A binder for this site faced a problem of shape and chemistry: covering nonpolar side chains spread across helices and loops while accommodating the charged and polar groups among them. The target was an archaeal thiamine pyrophosphate enzyme TPP-binding domain-containing protein. All structures and outcomes here were computed predictions, and none came from an experiment.

Target sequence: MAIKDFPIEEYVLPGNAACPGCPSTMGLRTVLKALGKKTILTICYNNQIYSNTGIQRSGATPYAAWTTTTVKGKKEFRKDIGEIIIAHHVPYAATACVSYPEDLYNKVKKTMGIRGPKYIEILAPCPPGWRFSMDKTVEMGKLAVETGAWILYEYENGKLSFNGISKSIAEGKYKPKPVEDWLKLQGRFSHLFKPEKDIVRINAIKDHIRDTWEHYKKLASL

The starting binder had 65 residues, with four strands and a helix: GLHLVGLYVYEDVLVMVWNKGKDRLLVIVYFFKDGKEVEEYTKNVESDEDMEKVRRRIREYLESQ

Backbone model:
Amino acid sequence: MAIKDFPIEEYVLPGNAACPGCPSTMGLRTVLKALGKKTILTICYNNQIYSNTGIQRSGATPYAAWTTTTVKGKKEFRKDIGEIIIAHHVPYAATACVSYPEDLYNKVKKTMGIRGPKYIEILAPCPPGWRFSMDKTVEMGKLAVETGAWILYEYENGKLSFNGISKSIAEGKYKPKPVEDWLKLQGRFSHLFKPEKDIVRINAIKDHIRDTWEHYKKLASL
Amino acid sequence: GLHLVGLYVYEDVLVMVWNKGKDRLLVIVYFFKDGKEVEEYTKNVESDEDMEKVRRRIREYLESQ
């Protein structure tokens, strides 16, 4: 018995949104017009790797992360598909995380009442791809948000706003946890800590996170 | 490894389906009321009967609303 036996109205479909072959096609699905019944919703399951033939880098793979094609660590920062989508002025775009199911649920439900193209990018930690123990999947997603490495936001009617802990971070009410807490749990970053801490690349990650937050705060203030 | 293979929203329910490999699934059901999570139900699914238990639990919740 398969999961396809659940109710007919499915607004979120499974897919490899961390596009394995081409970053320019990653997370951007062909907009399908509903036959007068459904809204157009694109879902990006962002697991930050190319998983079809192994653990290869993708446009979503973070800077300095190990993959089979970046054995010394990725040299580029991740591609931000959400920013690209927002530049096209869609009626709704959001980020979400599997570790924050209430936030994710409410974002999906909101799209049911919005006409036009919509986009949700969902962070889904990948134990084999990120090289961490399977029992830490929820913690991994929570740390991504609590450190500010993953930003929870909505872009609706031309306005960007932050959600949950990300809102508290943006308002100065929550001090982000050190990003090292998130990096250390992932084998794909072990080379940043052993045999010695790679302070240069760790600081580059921190600087990128700060710059990304400054960017989204500016968008939210418009 | 553990991969998200399904995400479903229906009425006041969110279902996440994770593939554990070898025809094994981990199904997590989140139940909501007025947009707030009120309950979770987790089931290791290795058979049609296991999945039917998941569907029955969801049906029971929705009918109790």
């Amino acid at each position: 018995m398969a999961i396809k036996d659940f109710p007919i109205e499915e607004y979120v479909l499974p897919g490899n949104a961390a596009c394995p072959g081409c970053p320019s096609t990653m997370g951007l699905r062909t907009v399908l017009k509903a036959l007068g019944k459904k809204t157009i919703l694109t879902i990006c399951y962002n697991n930050q790797i190319y998983s079809n033939t192994g653990i290869q880098r993708s446009g979503a793979t973070p800077y300095a992360a190990w993959t089979t094609t970046t054995v010394k660590g990725k040299k580029e920062f991740r591609k931000d598909i959400g920013e690209i989508i927002i530049a096209h002025h869609v009626p709704y775009a959001a980020t979400a995380c599997v570790s924050y199911p209430e936030d994710l649920y409410n974002k999906v439900k909101k799209t049911m009442g919005i006409r036009g193209p919509k986009y949700i990018e969902i962070l889904a930690p990948c134990p084999p791809g990120w090289r961490f123990s399977m029992d830490k999947t929820v913690e991994m997603g929570k740390l991504a948000v609590e450190t500010g490495a993953w930003i929870l936001y909505e872009y609706e009617n031309g306005k960007l706003s932050f959600n949950g802990i990300s809102k508290s971070i943006a308002e100065g009410k929550y001090k982000p946890k050190p990003v090292e807490d998130w990096l250390k749990l992932q084998g794909r970053f072990s080379h940043l800590f052993k045999p010695e801490k790679d302070i240069v690349r760790i600081n580059a990650i921190k600087d990128h996170i700060r710059d990304t937050w400054e960017h989204y705060k500016k968008l939210a203030s418009l | 490894g553990l991969h998200l293979v399904g995400l479903y929203v229906y009425e006041d329910v969110l279902v996440m389906v994770w593939n554990k490999g070898k025809d094994r699934l981990l199904v997590i059901v989140y139940f909501f009321k007025d947009g707030k999570e009120v309950e979770e139900y987790t089931k290791n699914v290795e058979s049609d009967e296991d999945m039917e238990k998941v569907r029955r639990r969801i049906r029971e919740y929705l009918e109790s609303q």

In the starting model, the binder's strands lay against target Tyr45, Val98 and the helix bearing Pro101, Leu104 and Tyr105, while its helix covered target Phe6. Each candidate was made from the current lead and compared with it. Replacements always refer to binder residues.

## Candidate 1: position 7

Leu7→Phe ranked far worse. The leucine, on the first strand, had nestled against target Val12, Tyr45 and Leu104. With phenylalanine, no reliable binding arrangement emerged, so the new contacts could not be read. A rigid ring may have been hard to accommodate here.

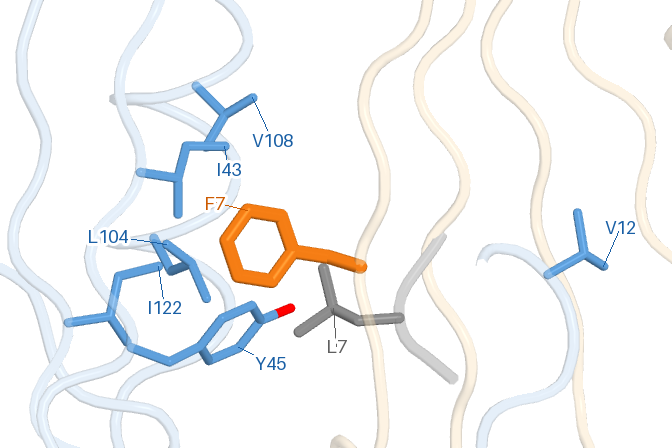
Binder Leu7→Phe is shown near target Val12, Tyr45 and Leu104, with the old side chain gray, the new one orange and target residues blue. In every panel, a dashed line is a polar contact in that particular model; only those that persist from model to model count as bonds in the text.

## Candidate 2: position 2

With Leu2→Glu, the design ranked better and became the current lead. This loop residue touched target Pro127 and Met134 both before and after. The binder shifted, bringing its Trp18 and Lys20 against target Met134 while its helix gave up some contact with target Asp5 and Phe6. Glutamate's methylenes could plausibly preserve packing while its charged tip faced water.

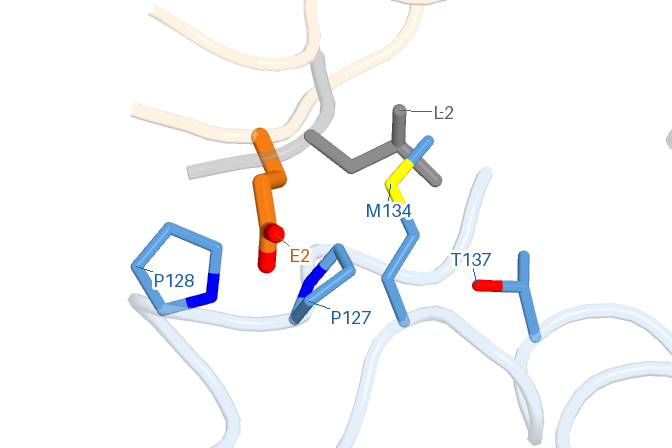
Binder Leu2→Glu is shown with target Pro127, Pro128 and Met134.

## Candidate 3: position 14

Leu14→Tyr produced a candidate that ranked far worse. From the second strand, leucine had rested on target Pro101 and Tyr105. The tyrosine version could not be placed with confidence, perhaps because its larger ring kept the sheet from settling against the target helix.

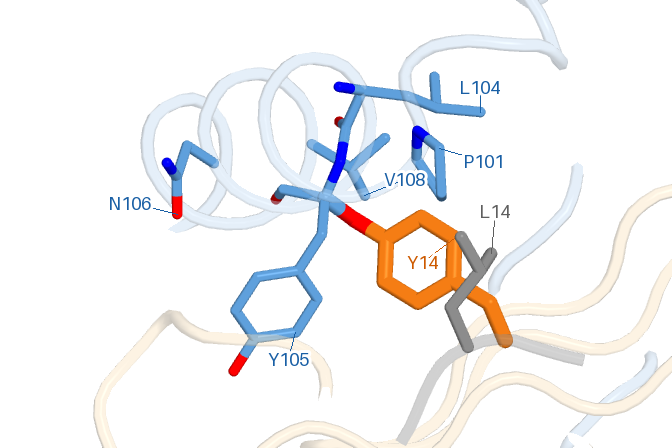
Binder Leu14→Tyr appears beside target Pro101, Leu104 and Tyr105.

## Candidate 4: position 4

The replacement Leu4→Ile ranked worse. Leucine on the first strand had reached target Tyr45 and Ala124; isoleucine kept only Tyr45, and the binder moved. Because the two are isomers, shape was the likely issue: isoleucine branches closer to the backbone.

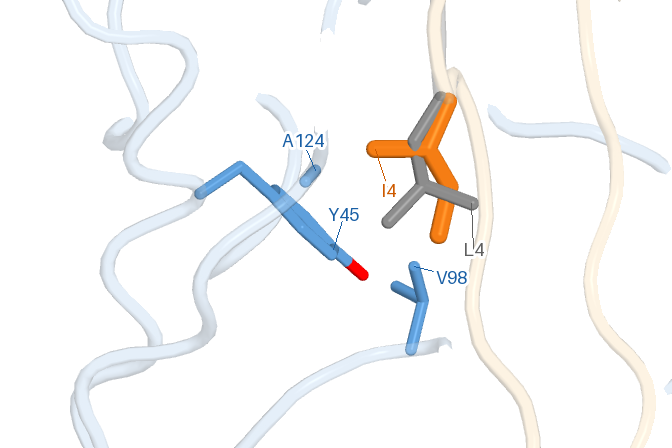
Binder Leu4→Ile is shown near target Tyr45, Val98 and Ala124, with the old binder laid onto the new pose.

## Candidate 5: positions 7 and 37

Together, Leu7→Ile and Glu37→Gln ranked better, and both were carried forward. Leu7 had been touching target Leu104; isoleucine added packing against target Tyr45 and Ile122 and a backbone hydrogen bond to Tyr45. On the fourth strand, Gln37 preserved the backbone hydrogen bond to target Glu102 while removing a negative charge near it. Better packing, reduced repulsion or both could have helped.

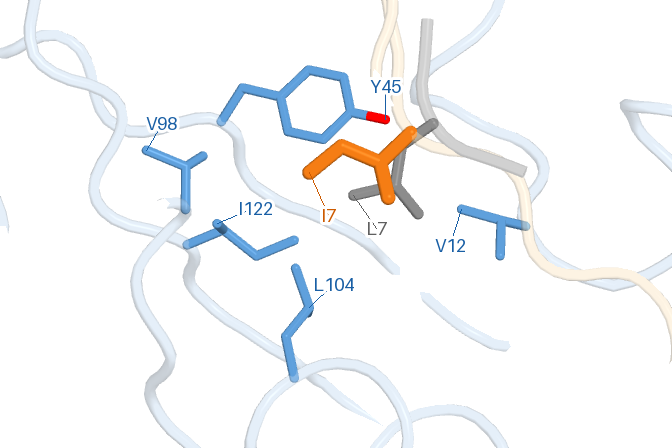
Binder Leu7→Ile is drawn with target Tyr45, Leu104 and Ile122.

## Candidate 6: positions 12 and 55

Asp12→Glu with Arg55→Lys ranked about the same, and neither was kept. The loop aspartate had hydrogen-bonded to target Tyr105, which the longer glutamate only grazed. In the binder's helix, arginine had leaned on target Ile3, whereas lysine just brushed target Phe6. Binder Phe32 gained contact with target Pro101, possibly offsetting these losses.

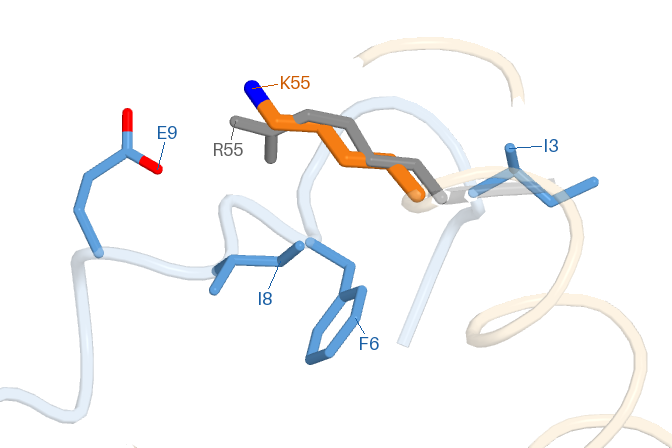
Binder Arg55→Lys appears near target Ile3 and Phe6.

## Candidate 7: positions 11 and 28

The pairing of Glu11→Lys and Ile28→Trp ranked better, becoming the current lead. Loop position 11 kept its backbone hydrogen bonds to target Tyr105 and Lys109 despite the charge reversal. On the third strand, isoleucine had made no lasting target contact, but tryptophan's broad ring reached target Val98, Thr137 and Val138. The binder shifted, and its Tyr8 and Val15 met target Phe6. The added packing offered a plausible explanation, although neither replacement was tested alone.

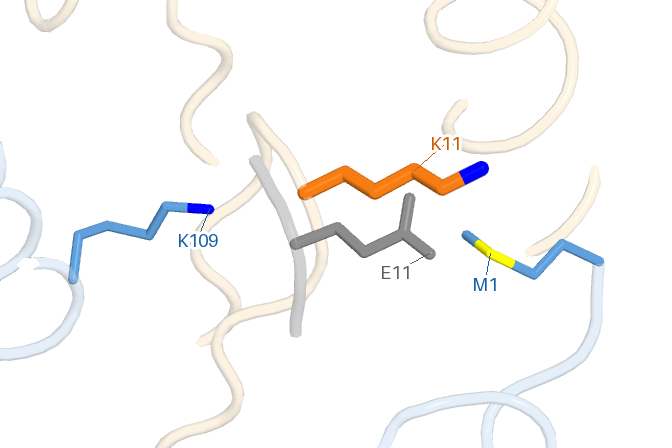
Binder Glu11→Lys is shown with target Met1 and Lys109.

## Candidate 8: positions 3 and 7

Combining His3→Gly with Ile7→Met gave a design that ranked worse. The first-strand histidine had hydrogen-bonded to the backbone of target Ala18 and lain against Ala18, Cys19 and Pro20; glycine merely skimmed target Pro127. Methionine retained isoleucine's contacts with target Leu104 and Ile122 and added Tyr45. Binder Glu2 also left target Pro127 and Met134 for Pro128. Losing histidine seemed the likelier cost, though the pair left this unresolved.

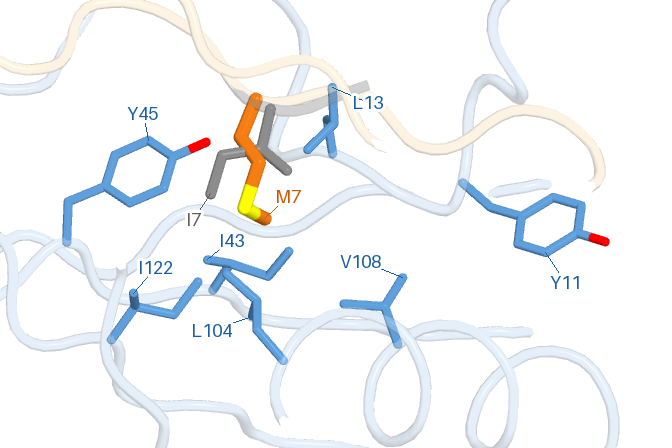
Binder Ile7→Met is drawn among target Tyr45, Leu104 and Ile122.

## Candidate 9: position 4

Leu4→Val ranked worse. Valine retained leucine's contact with target Ala124 and added Tyr45, but binder Tyr8 and Val15 came away from target Phe6. Like isoleucine, valine branches next to the backbone, which may have altered how the strand sat. The local contacts alone did not explain the decline.

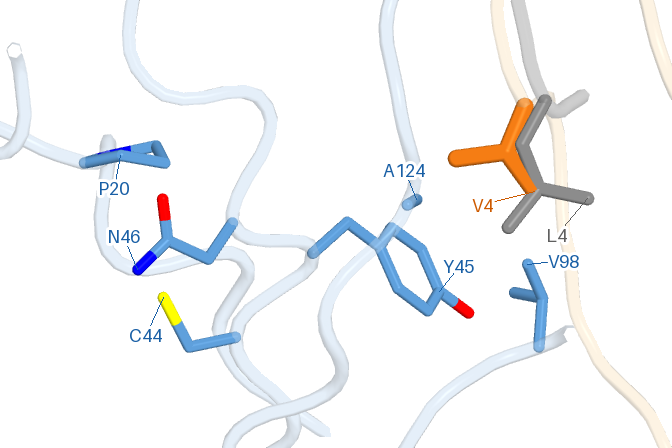
Binder Leu4→Val is shown near target Tyr45, Val98 and Ala124.

## Candidate 10: positions 2 and 32

When Glu2→Arg accompanied Phe32→Tyr, the candidate ranked far worse. Arginine held on to target Met134 but lost Pro127. On the third strand, tyrosine formed hydrogen bonds to the backbone of target Pro101 and Glu102, keeping phenylalanine's packing on Glu102 and Tyr105 but not on Pro101. Binder Trp28 also lost target Val98, and binder Tyr8 lost target Phe6. The new hydrogen bonds apparently did not compensate, but neither replacement could be singled out.

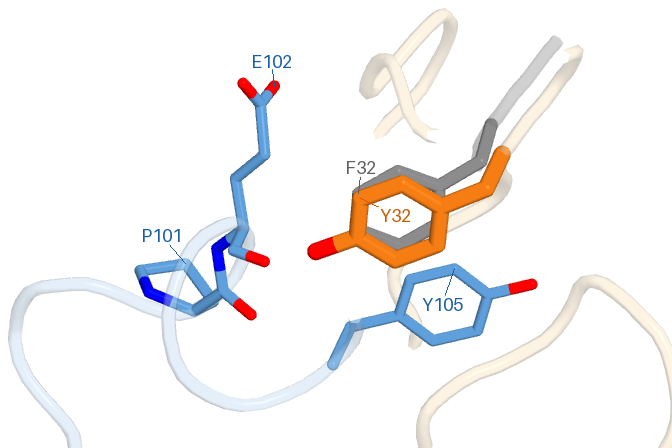
Binder Phe32→Tyr appears with target Pro101, Glu102 and Tyr105.

## Candidate 11: positions 7 and 28

Ile7→Phe plus Trp28→Lys ranked far worse. Phenylalanine kept target Leu104 and Ile122 and also reached Leu13, Ile43, Tyr45 and Val108, with a backbone hydrogen bond to Tyr45. Lysine abandoned tryptophan's patch, retaining only a faint touch on target Val138. Losing that ring may have mattered, but phenylalanine had already fared poorly alone, so its extra contacts need not have meant a better fit.

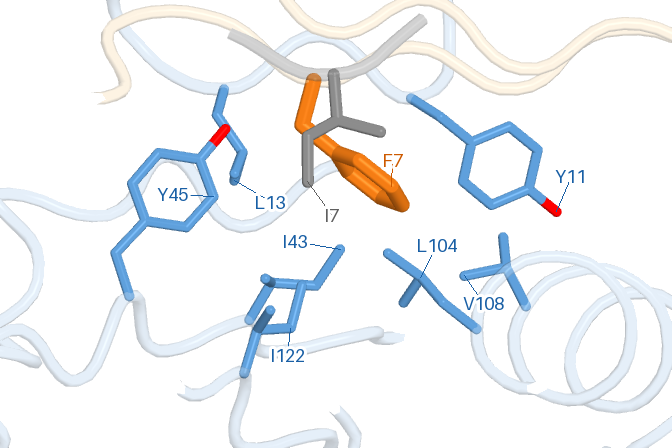
Binder Ile7→Phe is shown among target Leu13, Ile43, Tyr45, Leu104, Val108 and Ile122.

## Candidate 12: positions 5 and 51

Val5→Ile and Met51→Leu left the ranking about the same and were not retained. The first-strand valine had scarcely reached target Gly15 and Asn16, while isoleucine met target Ile3. Helix position 51 traded target Ile3 for Met1, Asp5 and Phe6. Binder Val54 gained target Phe6 as binder Tyr8 lost it, suggesting that packing was redistributed with little net benefit.

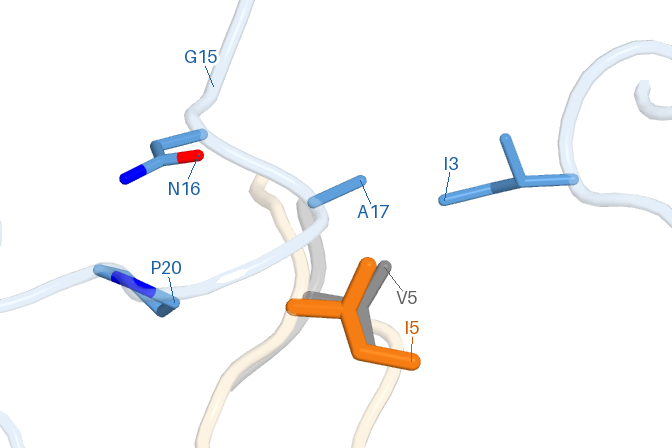
Binder Val5→Ile is drawn near target Ile3, Gly15 and Asn16.

## Candidate 13: position 3

On its own, His3→Ile ranked worse. Histidine's hydrogen bond to target Ala18 and its packing along that loop disappeared, leaving only glancing contact with target Asn47 and Ser51. Binder Lys20 also lost target Met134. Neither isoleucine nor the earlier glycine offered a flat ring that could donate a hydrogen bond, which probably explained histidine's advantage.

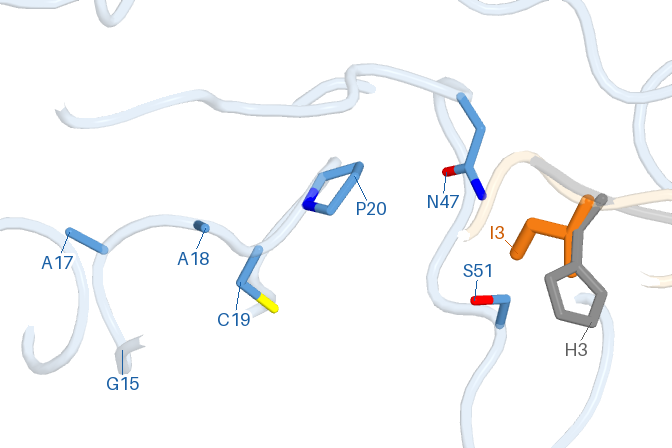
Binder His3→Ile appears with target Ala18, Cys19, Pro20, Asn47 and Ser51.

## Candidate 14: position 10

After Tyr10→Lys, the design ranked about the same, and the current lead stayed. The first-strand tyrosine had covered target Pro7, whereas lysine only brushed target Tyr11. Binder Arg55 took up contact with target Pro7, perhaps making the ring dispensable, although binder Val9 lost target Lys109.

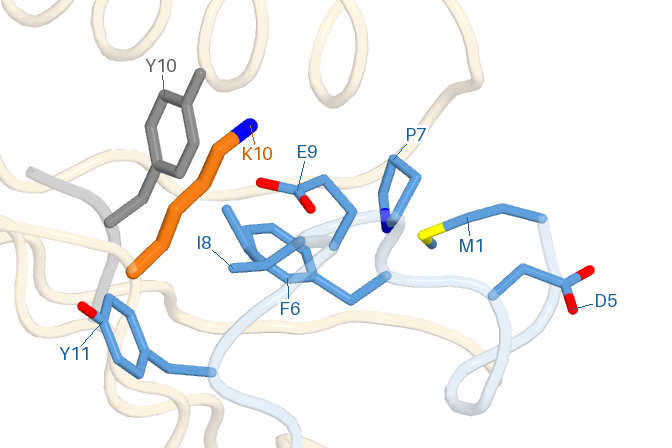
Binder Tyr10→Lys is shown near target Pro7 and Tyr11.

## Candidate 15: positions 2 and 62

Glu2→Asp with Leu62→Asn ranked worse. Aspartate still met target Pro127 and Met134, but binder Lys20 lost Met134. Helix position 62 had no persistent target contact in either form. The shorter acid may have fitted less well, or asparagine may have destabilized the binder's helix; the contacts did not distinguish these possibilities.

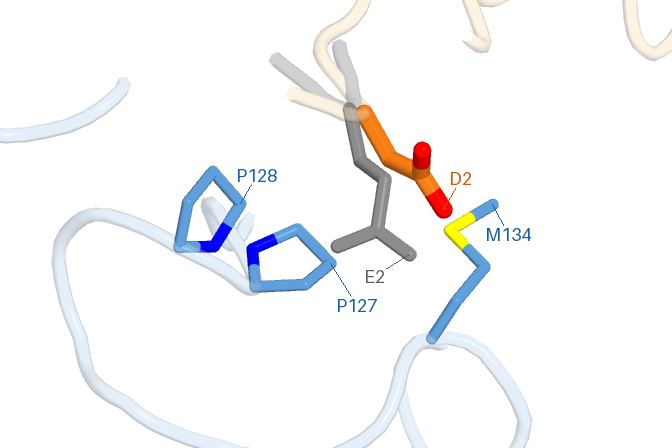
Binder Glu2→Asp is drawn with target Pro127, Pro128 and Met134.

## What the predictions favored

Candidate 7 was the best design overall, carrying Leu2→Glu, Leu7→Ile, Glu11→Lys, Ile28→Trp and Glu37→Gln. It ranked far better than the start, and its interface was predicted with confidence.

Final sequence: GEHLVGIYVYKDVLVMVWNKGKDRLLVWVYFFKDGKQVEEYTKNVESDEDMEKVRRRIREYLESQ

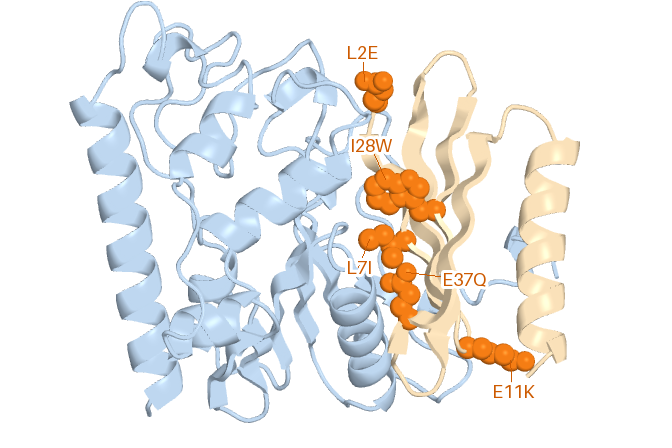
The final complex is shown with the target pale blue, the binder pale orange and side chains that differ from the start as orange spheres.

The predictions favored a largely nonpolar sheet face with closely fitted side chains. Its aliphatic contacts came from binder Leu4 against target Ala124, Ile7 against target Leu104 and Ile122, and Leu14 against target Pro101 and Tyr105. Binder Val9, never varied, also lay along that target helix. Aromatic rings appeared to suit binder position 28, with tryptophan over target Val98, Thr137 and Val138, and position 32, with phenylalanine beside target Pro101, though both were changed only in pairs.

Among polar residues, the predictions favored binder His3 for its hydrogen bond to target Ala18, and Glu2 beside target Pro127 and Met134. Binder Lys11 and Gln37 bonded through the backbone, and their individual benefits remained uncertain. Binder positions 5, 10, 12, 51 and 55 tolerated the replacements tried. The clearest things to avoid were aromatic rings at binder positions 7 and 14, branching next to the backbone at position 4, and loss of the histidine at position 3.